# Side chains at the interface of a nanobody and nucleoside 2-deoxyribosyltransferase

Our target is nucleoside 2-deoxyribosyltransferase: MKIYLIGSLRNPAVPLLGNELRKLGFEVFDEWFGAGPEADDYWQKYEQTRGRHYKEALYGLEAENIYLFDRRNLDASDLAVMLLPAGKSGHIEFGYAIGQGKPGYILFDEEPERWDVMYQFASGVFFNQQELLSSISSWVSVSQ

Our starting nanobody, numbered sequentially along the chain: EVQLVESGGGLVQAGGSLRLSCVASGIDISDNILAWYRQPPGNERDWVATIIVGLIMYADSVKGRFTVSRDNAKNTLYLQMNSLEPEDTATYYCWDFLNDIWGQGTLVTVSS

Every structure and binding outcome we discuss is computed, and none has been measured.

## I33L

We begin with the starting design as our template, meaning the best design so far. Relative to it, I33L makes the nanobody a far poorer predicted binder. Ile33, in CDR1, rests against the target's Leu24, Gln130 and Leu133, bridging two helices. With leucine, the model cannot place the binder reliably. The two side chains are isomers, so shape is the likely issue: isoleucine branches next to the backbone, and leucine one carbon further out.

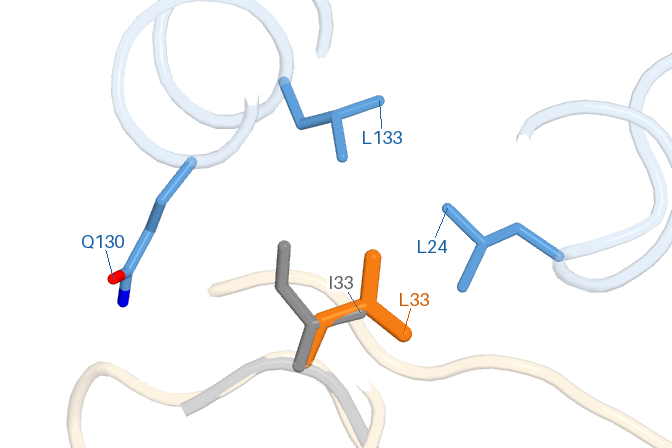
I33L overlaid on the template's pose by Leu24, Gln130 and Leu133, with the old side chain gray, the new one orange and target residues blue. Only one of the repeated predictions is pictured each time, with dashes for its possible hydrogen bonds; the text follows the consensus of the predictions, so the two can differ.

## I33R+L98P

Now I33R+L98P against the template: much weaker predicted binding, with no dependable pose. Arginine brings a long, charged side chain to the target's two leucines. Proline constrains the CDR3 backbone where Leu98 only grazes the target's Gln130. Either substitution could be responsible, and we keep neither.

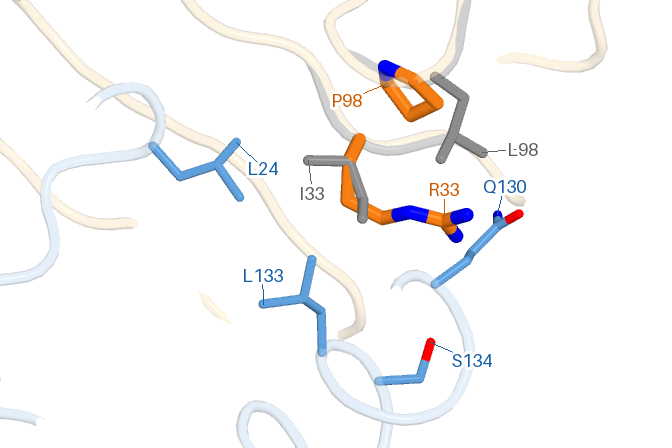
I33R+L98P overlaid on the template's pose, with the target's Leu24, Gln130, Leu133 and Ser134.

## N32V+F97A

So how does N32V+F97A compare with the template? It is predicted to bind far more weakly, and its placement is uncertain. Asn32 in CDR1 just brushes the target's Gln130, whereas Phe97 in CDR3 lies against the target's Glu20, Leu24 and Leu133. Removing that ring probably uncovers a hydrophobic patch, although we cannot separate this from the effect of valine.

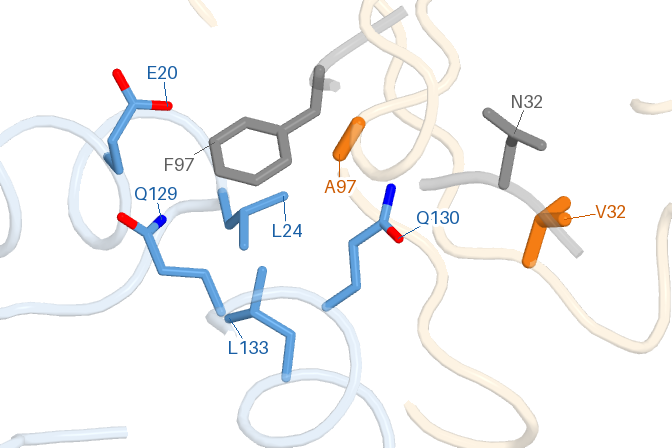
N32V+F97A with the target's Glu20, Leu24, Gln129, Gln130 and Leu133.

## T50F+M57L

We next modify CDR2 through T50F+M57L, and predicted affinity falls sharply. In the template, Thr50 touches the target's Leu24 and hydrogen-bonds to its backbone, while Met57 meets the target's Phe26. The variant has no reliable pose. Leucine preserves the nonpolar character of position 57, but phenylalanine at 50 removes a hydroxyl and adds considerable bulk, making it the likelier cause.

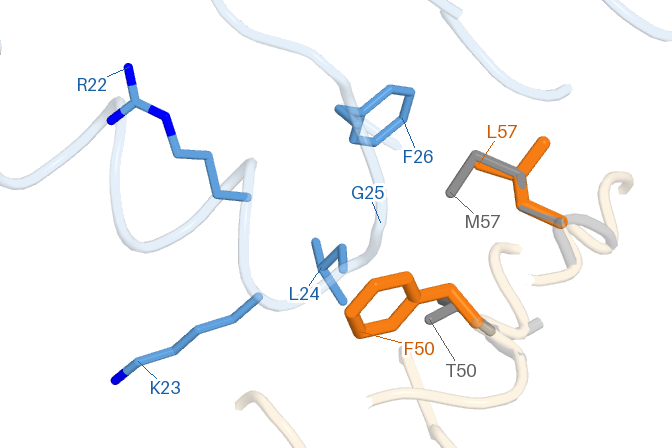
T50F+M57L overlaid on the template's pose, with target residues Arg22 through Phe26.

## T50K+V53T

With T50K+V53T, the nanobody is expected to bind much less readily, and again the model finds no convincing arrangement. Lysine can donate hydrogen bonds, but it is probably too long to reproduce the one Thr50 makes. Threonine at 53 keeps valine's shape while adding polarity beside the target's Ser134. Both substitutions at 50 come with a second change, so the case for Thr50 is suggestive only.

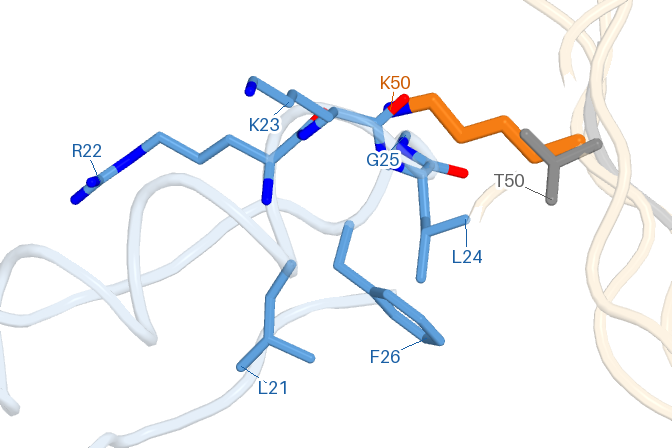
T50K overlaid on the template's pose, with target residues Leu21 through Phe26.

## I52W

I52W, applied to the template, yields a far looser predicted binder. Ile52 in CDR2 nestles among the target's Phe26, Leu133 and Ser137, with a backbone hydrogen bond to that serine. Tryptophan leaves the pose unresolved. It is amply hydrophobic, so we infer that its double ring is too large for this space between a loop and a helix.

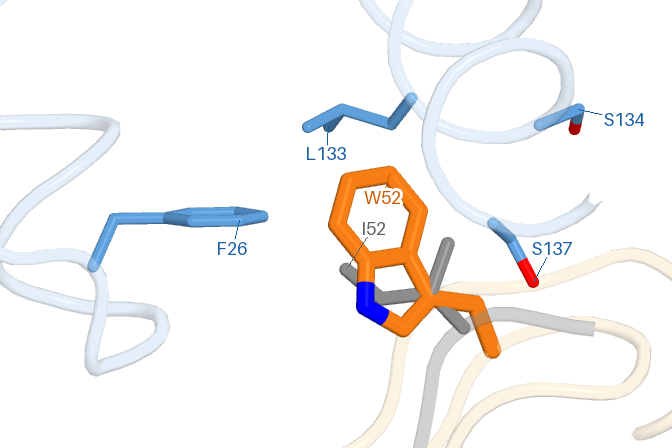
I52W overlaid on the template's pose, with the target's Phe26, Leu133, Ser134 and Ser137.

## I52V+L98E

Relative to the template, I52V+L98E gives a much poorer binder in the prediction, without a trustworthy pose. Valine is one carbon short of isoleucine and may leave a gap beside the target's Phe26 and Leu133. Glutamate, meanwhile, puts a negative charge at position 98, on the edge of the interface.

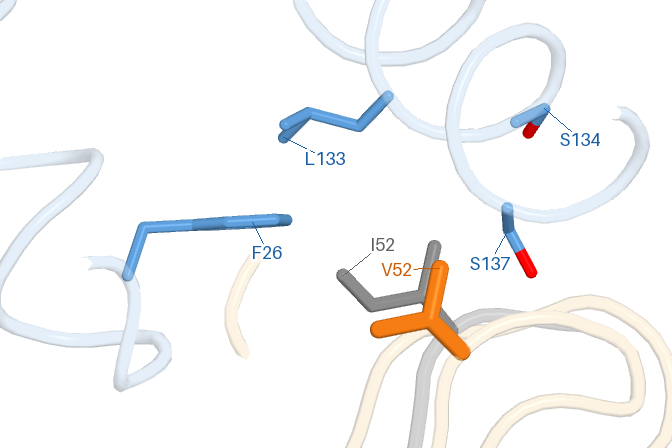
I52V with the target's Phe26, Leu133, Ser134 and Ser137.

## I33W+V53Y

I33W+V53Y against the template: far weaker, the model predicts, and not reliably docked. Two compact side chains become large aromatics, one facing the target's Leu24, Gln130 and Leu133, the other its Ser134. Crowding at either site could hold the nanobody away from the helices.

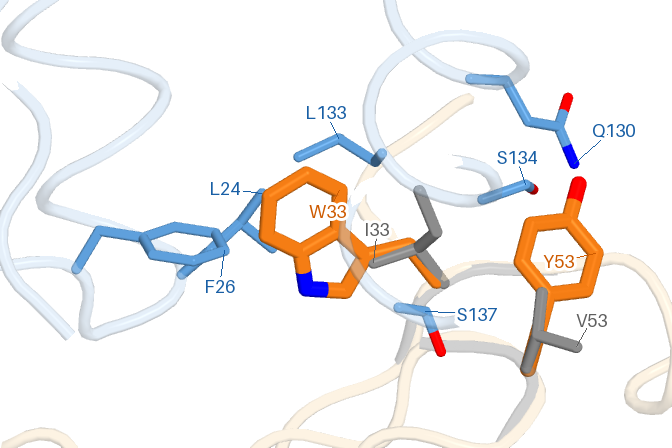
I33W+V53Y overlaid on the template's pose, with target residues including Leu24, Gln130, Leu133 and Ser134.

## I52V+L98R

And I52V+L98R versus the template? The variant is computed to bind much more weakly, with no settled pose. Position 98 now carries the opposite charge to glutamate, yet the outcome is the same. The shared loss of reach at 52 is the simplest explanation, though Leu98 might also resist replacement by either charge. We stay with the starting design.

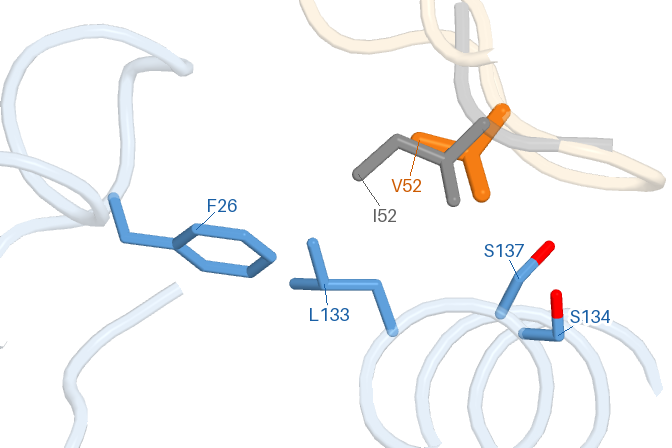
I52V overlaid on the template's pose, with the target's Phe26, Leu133, Ser134 and Ser137.

## N32P

We modify CDR1 through N32P, and predicted affinity rises substantially. Asn32 only skims the target's Gln130, and Pro32 makes no persistent target contact at all. Elsewhere, the binder's Trp95 gains contact with the target's Leu24, while the binder's Asp31 loses its backbone hydrogen bond to Gln130.

That exchange hardly explains so large a gain. Proline restricts the backbone, so it may hold the loop, and with it the neighboring Ile33, in a suitable conformation. This variant becomes our template.

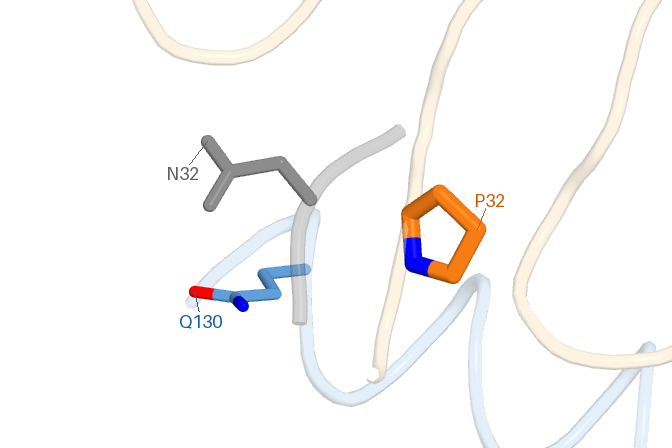
N32P with the target's Gln130.

## F97G+D100N

Carrying F97G+D100N, the nanobody is predicted to bind far less readily. In our new template, Phe97 covers the target's Glu20, Leu24, Gln129 and Leu133, and Asp100, also in CDR3, forms a salt bridge with the target's Lys23. Glycine removes the ring, asparagine removes the charge, and the pose becomes uncertain. Either loss may matter, though this echoes the earlier variant lacking Phe97.

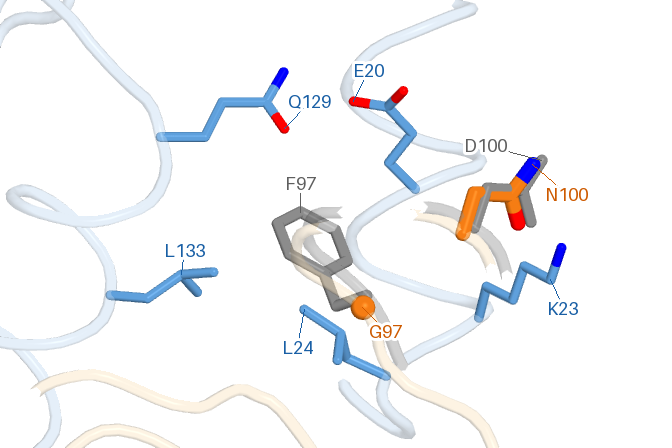
F97G+D100N overlaid on the template's pose, with the target's Glu20, Lys23, Leu24, Gln129 and Leu133.

## P32N+L98Y

P32N+L98Y yields a looser binder than the template in the model. Tyr98 contacts the target's Gln130, as Leu98 does, and the restored Asn32 has no lasting contact. The losses appear next door: the binder's Ile33 leaves the target's Leu24 and Gln130, and its Phe97 leaves Gln129. That fits the idea that proline positions CDR1, but tyrosine may contribute. We retain Pro32 and Leu98.

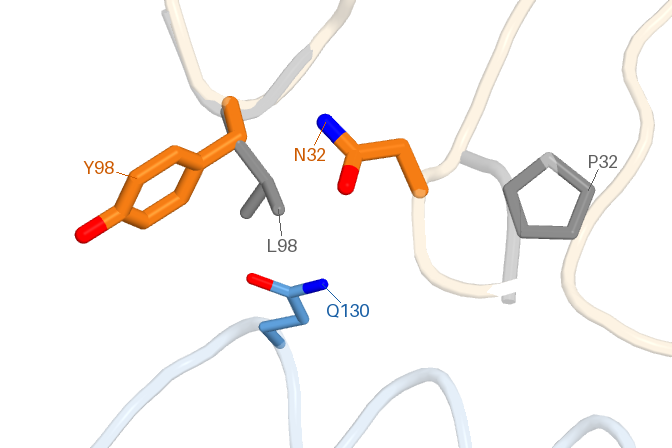
P32N+L98Y with the target's Gln130.

## G54D+M57L

Relative to the template, G54D+M57L makes the nanobody a better predicted binder. Asp54 keeps the backbone hydrogen bond that Gly54 makes to the target's Ser137, and Leu57 takes over methionine's contact with the target's Phe26. The binder's Trp95 loses contact with the target's Leu24, so the contacts do not account for the gain.

Aspartate might steady the CDR2 turn, or the less flexible leucine might sit better against the ring. We cannot credit either alone, and both enter the template. Leucine's acceptance here also strengthens our suspicion of T50F in the earlier pair.

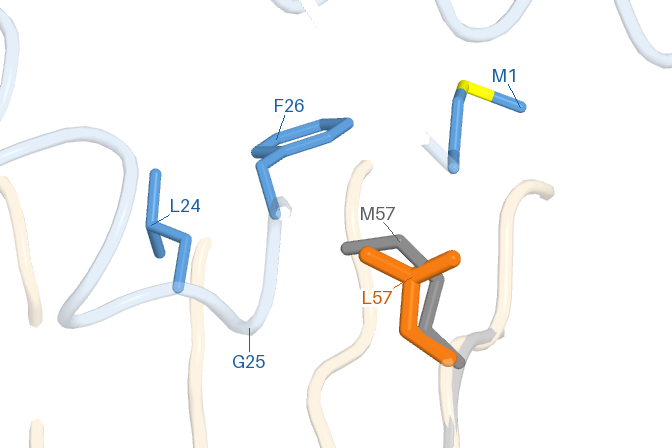
M57L with the target's Met1, Leu24, Gly25 and Phe26.

## L57N+W95D

L57N+W95D against this template: much weaker predicted binding, with no reliable placement. Leu57 contacts the target's Phe26, and Trp95 in CDR3 lies along the target's Lys23. Both become small and polar. Aspartate could in principle pair with that lysine, but it offers little surface for the lysine's hydrocarbon stem. Lost nonpolar contact at either position is a plausible cause.

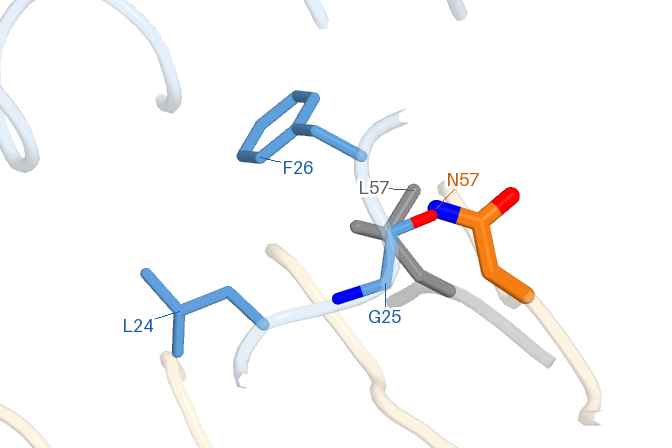
L57N with the target's Leu24, Gly25 and Phe26.

## I52Y

So, I52Y versus the template: the variant is expected to bind far more weakly. Ile52 here touches the target's Phe26 and Leu133 and keeps its backbone hydrogen bond to Ser137. With tyrosine, as with tryptophan, the model cannot settle on a pose, which suggests that a large aromatic ring does not fit.

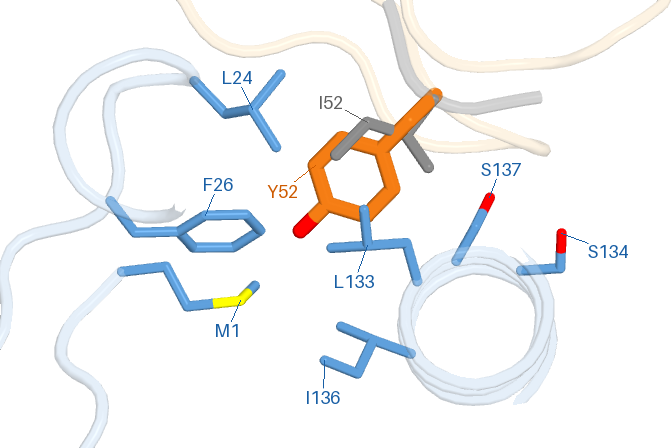
I52Y overlaid on the template's pose, with target residues including Phe26, Leu133 and Ser137.

## I52L

Through I52L we change only the branching, and predicted affinity falls, though less steeply. Leu52 retains the contacts with the target's Phe26 and Leu133 and the backbone hydrogen bond to Ser137, and it even rests against that serine. The contacts alone therefore do not explain the decline. Taking the variants at 52 together, we infer that the site prefers isoleucine's particular size and shape.

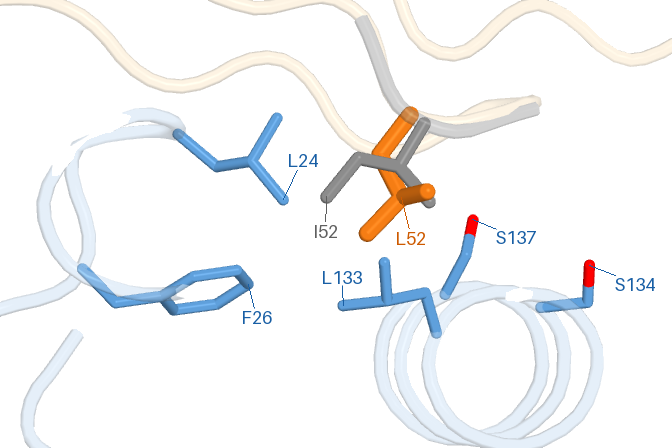
I52L with the target's Leu24, Phe26, Leu133, Ser134 and Ser137.

## L55T

With L55T, the nanobody is predicted to bind less readily than the template. Leu55 in CDR2 touches the target's Phe26, Ser137 and Val140, with a backbone hydrogen bond to Ser137. Threonine still meets the latter two and now hydrogen-bonds to the serine's backbone, but it no longer reaches Phe26.

Its neighbors change too. The binder's Ile52 and Asp54 lose their backbone hydrogen bonds to Ser137, although Ile52 now leans against it, and Val53 leaves the target's Ser134. Leucine's longer nonpolar side chain apparently helps seat the whole loop, and we keep it.

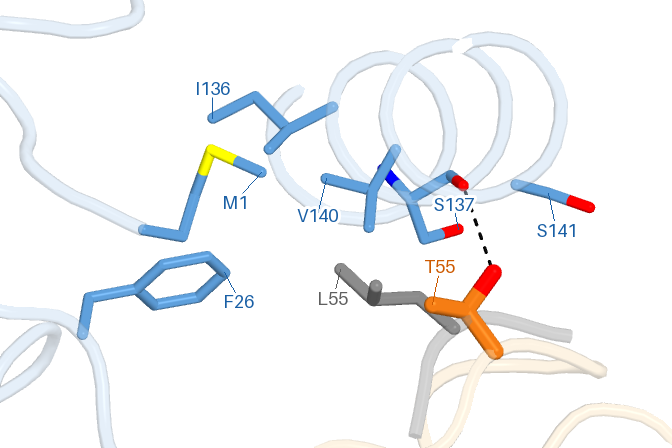
L55T with target residues including Phe26, Ser137 and Val140.

## What this target wants from a binder

Our best design is N32P+G54D+M57L, predicted to bind far better than the starting nanobody and modelled with a confident interface.

Its sequence is: EVQLVESGGGLVQAGGSLRLSCVASGIDISDPILAWYRQPPGNERDWVATIIVDLILYADSVKGRFTVSRDNAKNTLYLQMNSLEPEDTATYYCWDFLNDIWGQGTLVTVSS

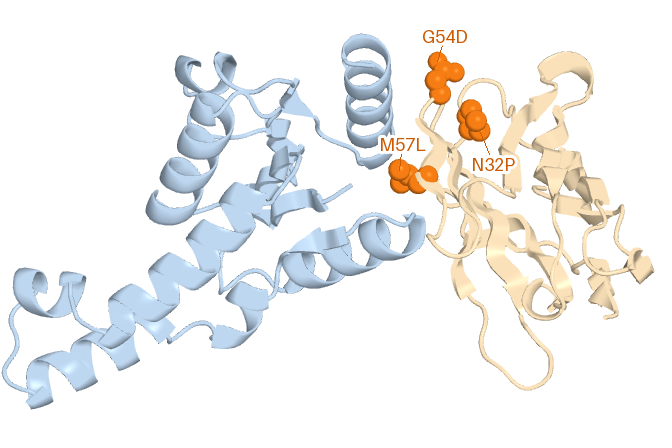
The final complex, with the target pale blue, the binder pale orange and the side chains of N32P+G54D+M57L as orange spheres.

The predictions favor closely fitted nonpolar side chains over the target's Leu24, Phe26 and Leu133. On the binder, that means isoleucine at 33 and 52, where even leucine is worse, and leucine at 55 to reach Phe26 and Val140. Paired substitutions also support, less directly, leucine at 57 and aromatic residues at 95 and 97, against the target's Lys23 and Leu24 respectively.

Around this core, the favored design uses the binder's Thr50 and framework Tyr37 to hydrogen-bond to the target's backbone at Leu24 and Lys23. The binder's framework Trp47, untested like Tyr37, covers Leu24 and Gly25. The CDR2 backbone at 52, 54 and 55 holds the target's Ser137, with aspartate accepted at 54, while the binder's Val53 and Leu98 meet Ser134 and Gln130. The predictions also favor proline at 32, probably for the shape it gives CDR1.

They argue against aromatic bulk at 52 and a short polar side chain at 55 and, more tentatively, against enlarging 33 or 50, shortening 52, or stripping the rings from 95 and 97. On this surface, the model appears to reward exact fit and well-positioned loops more than added contacts.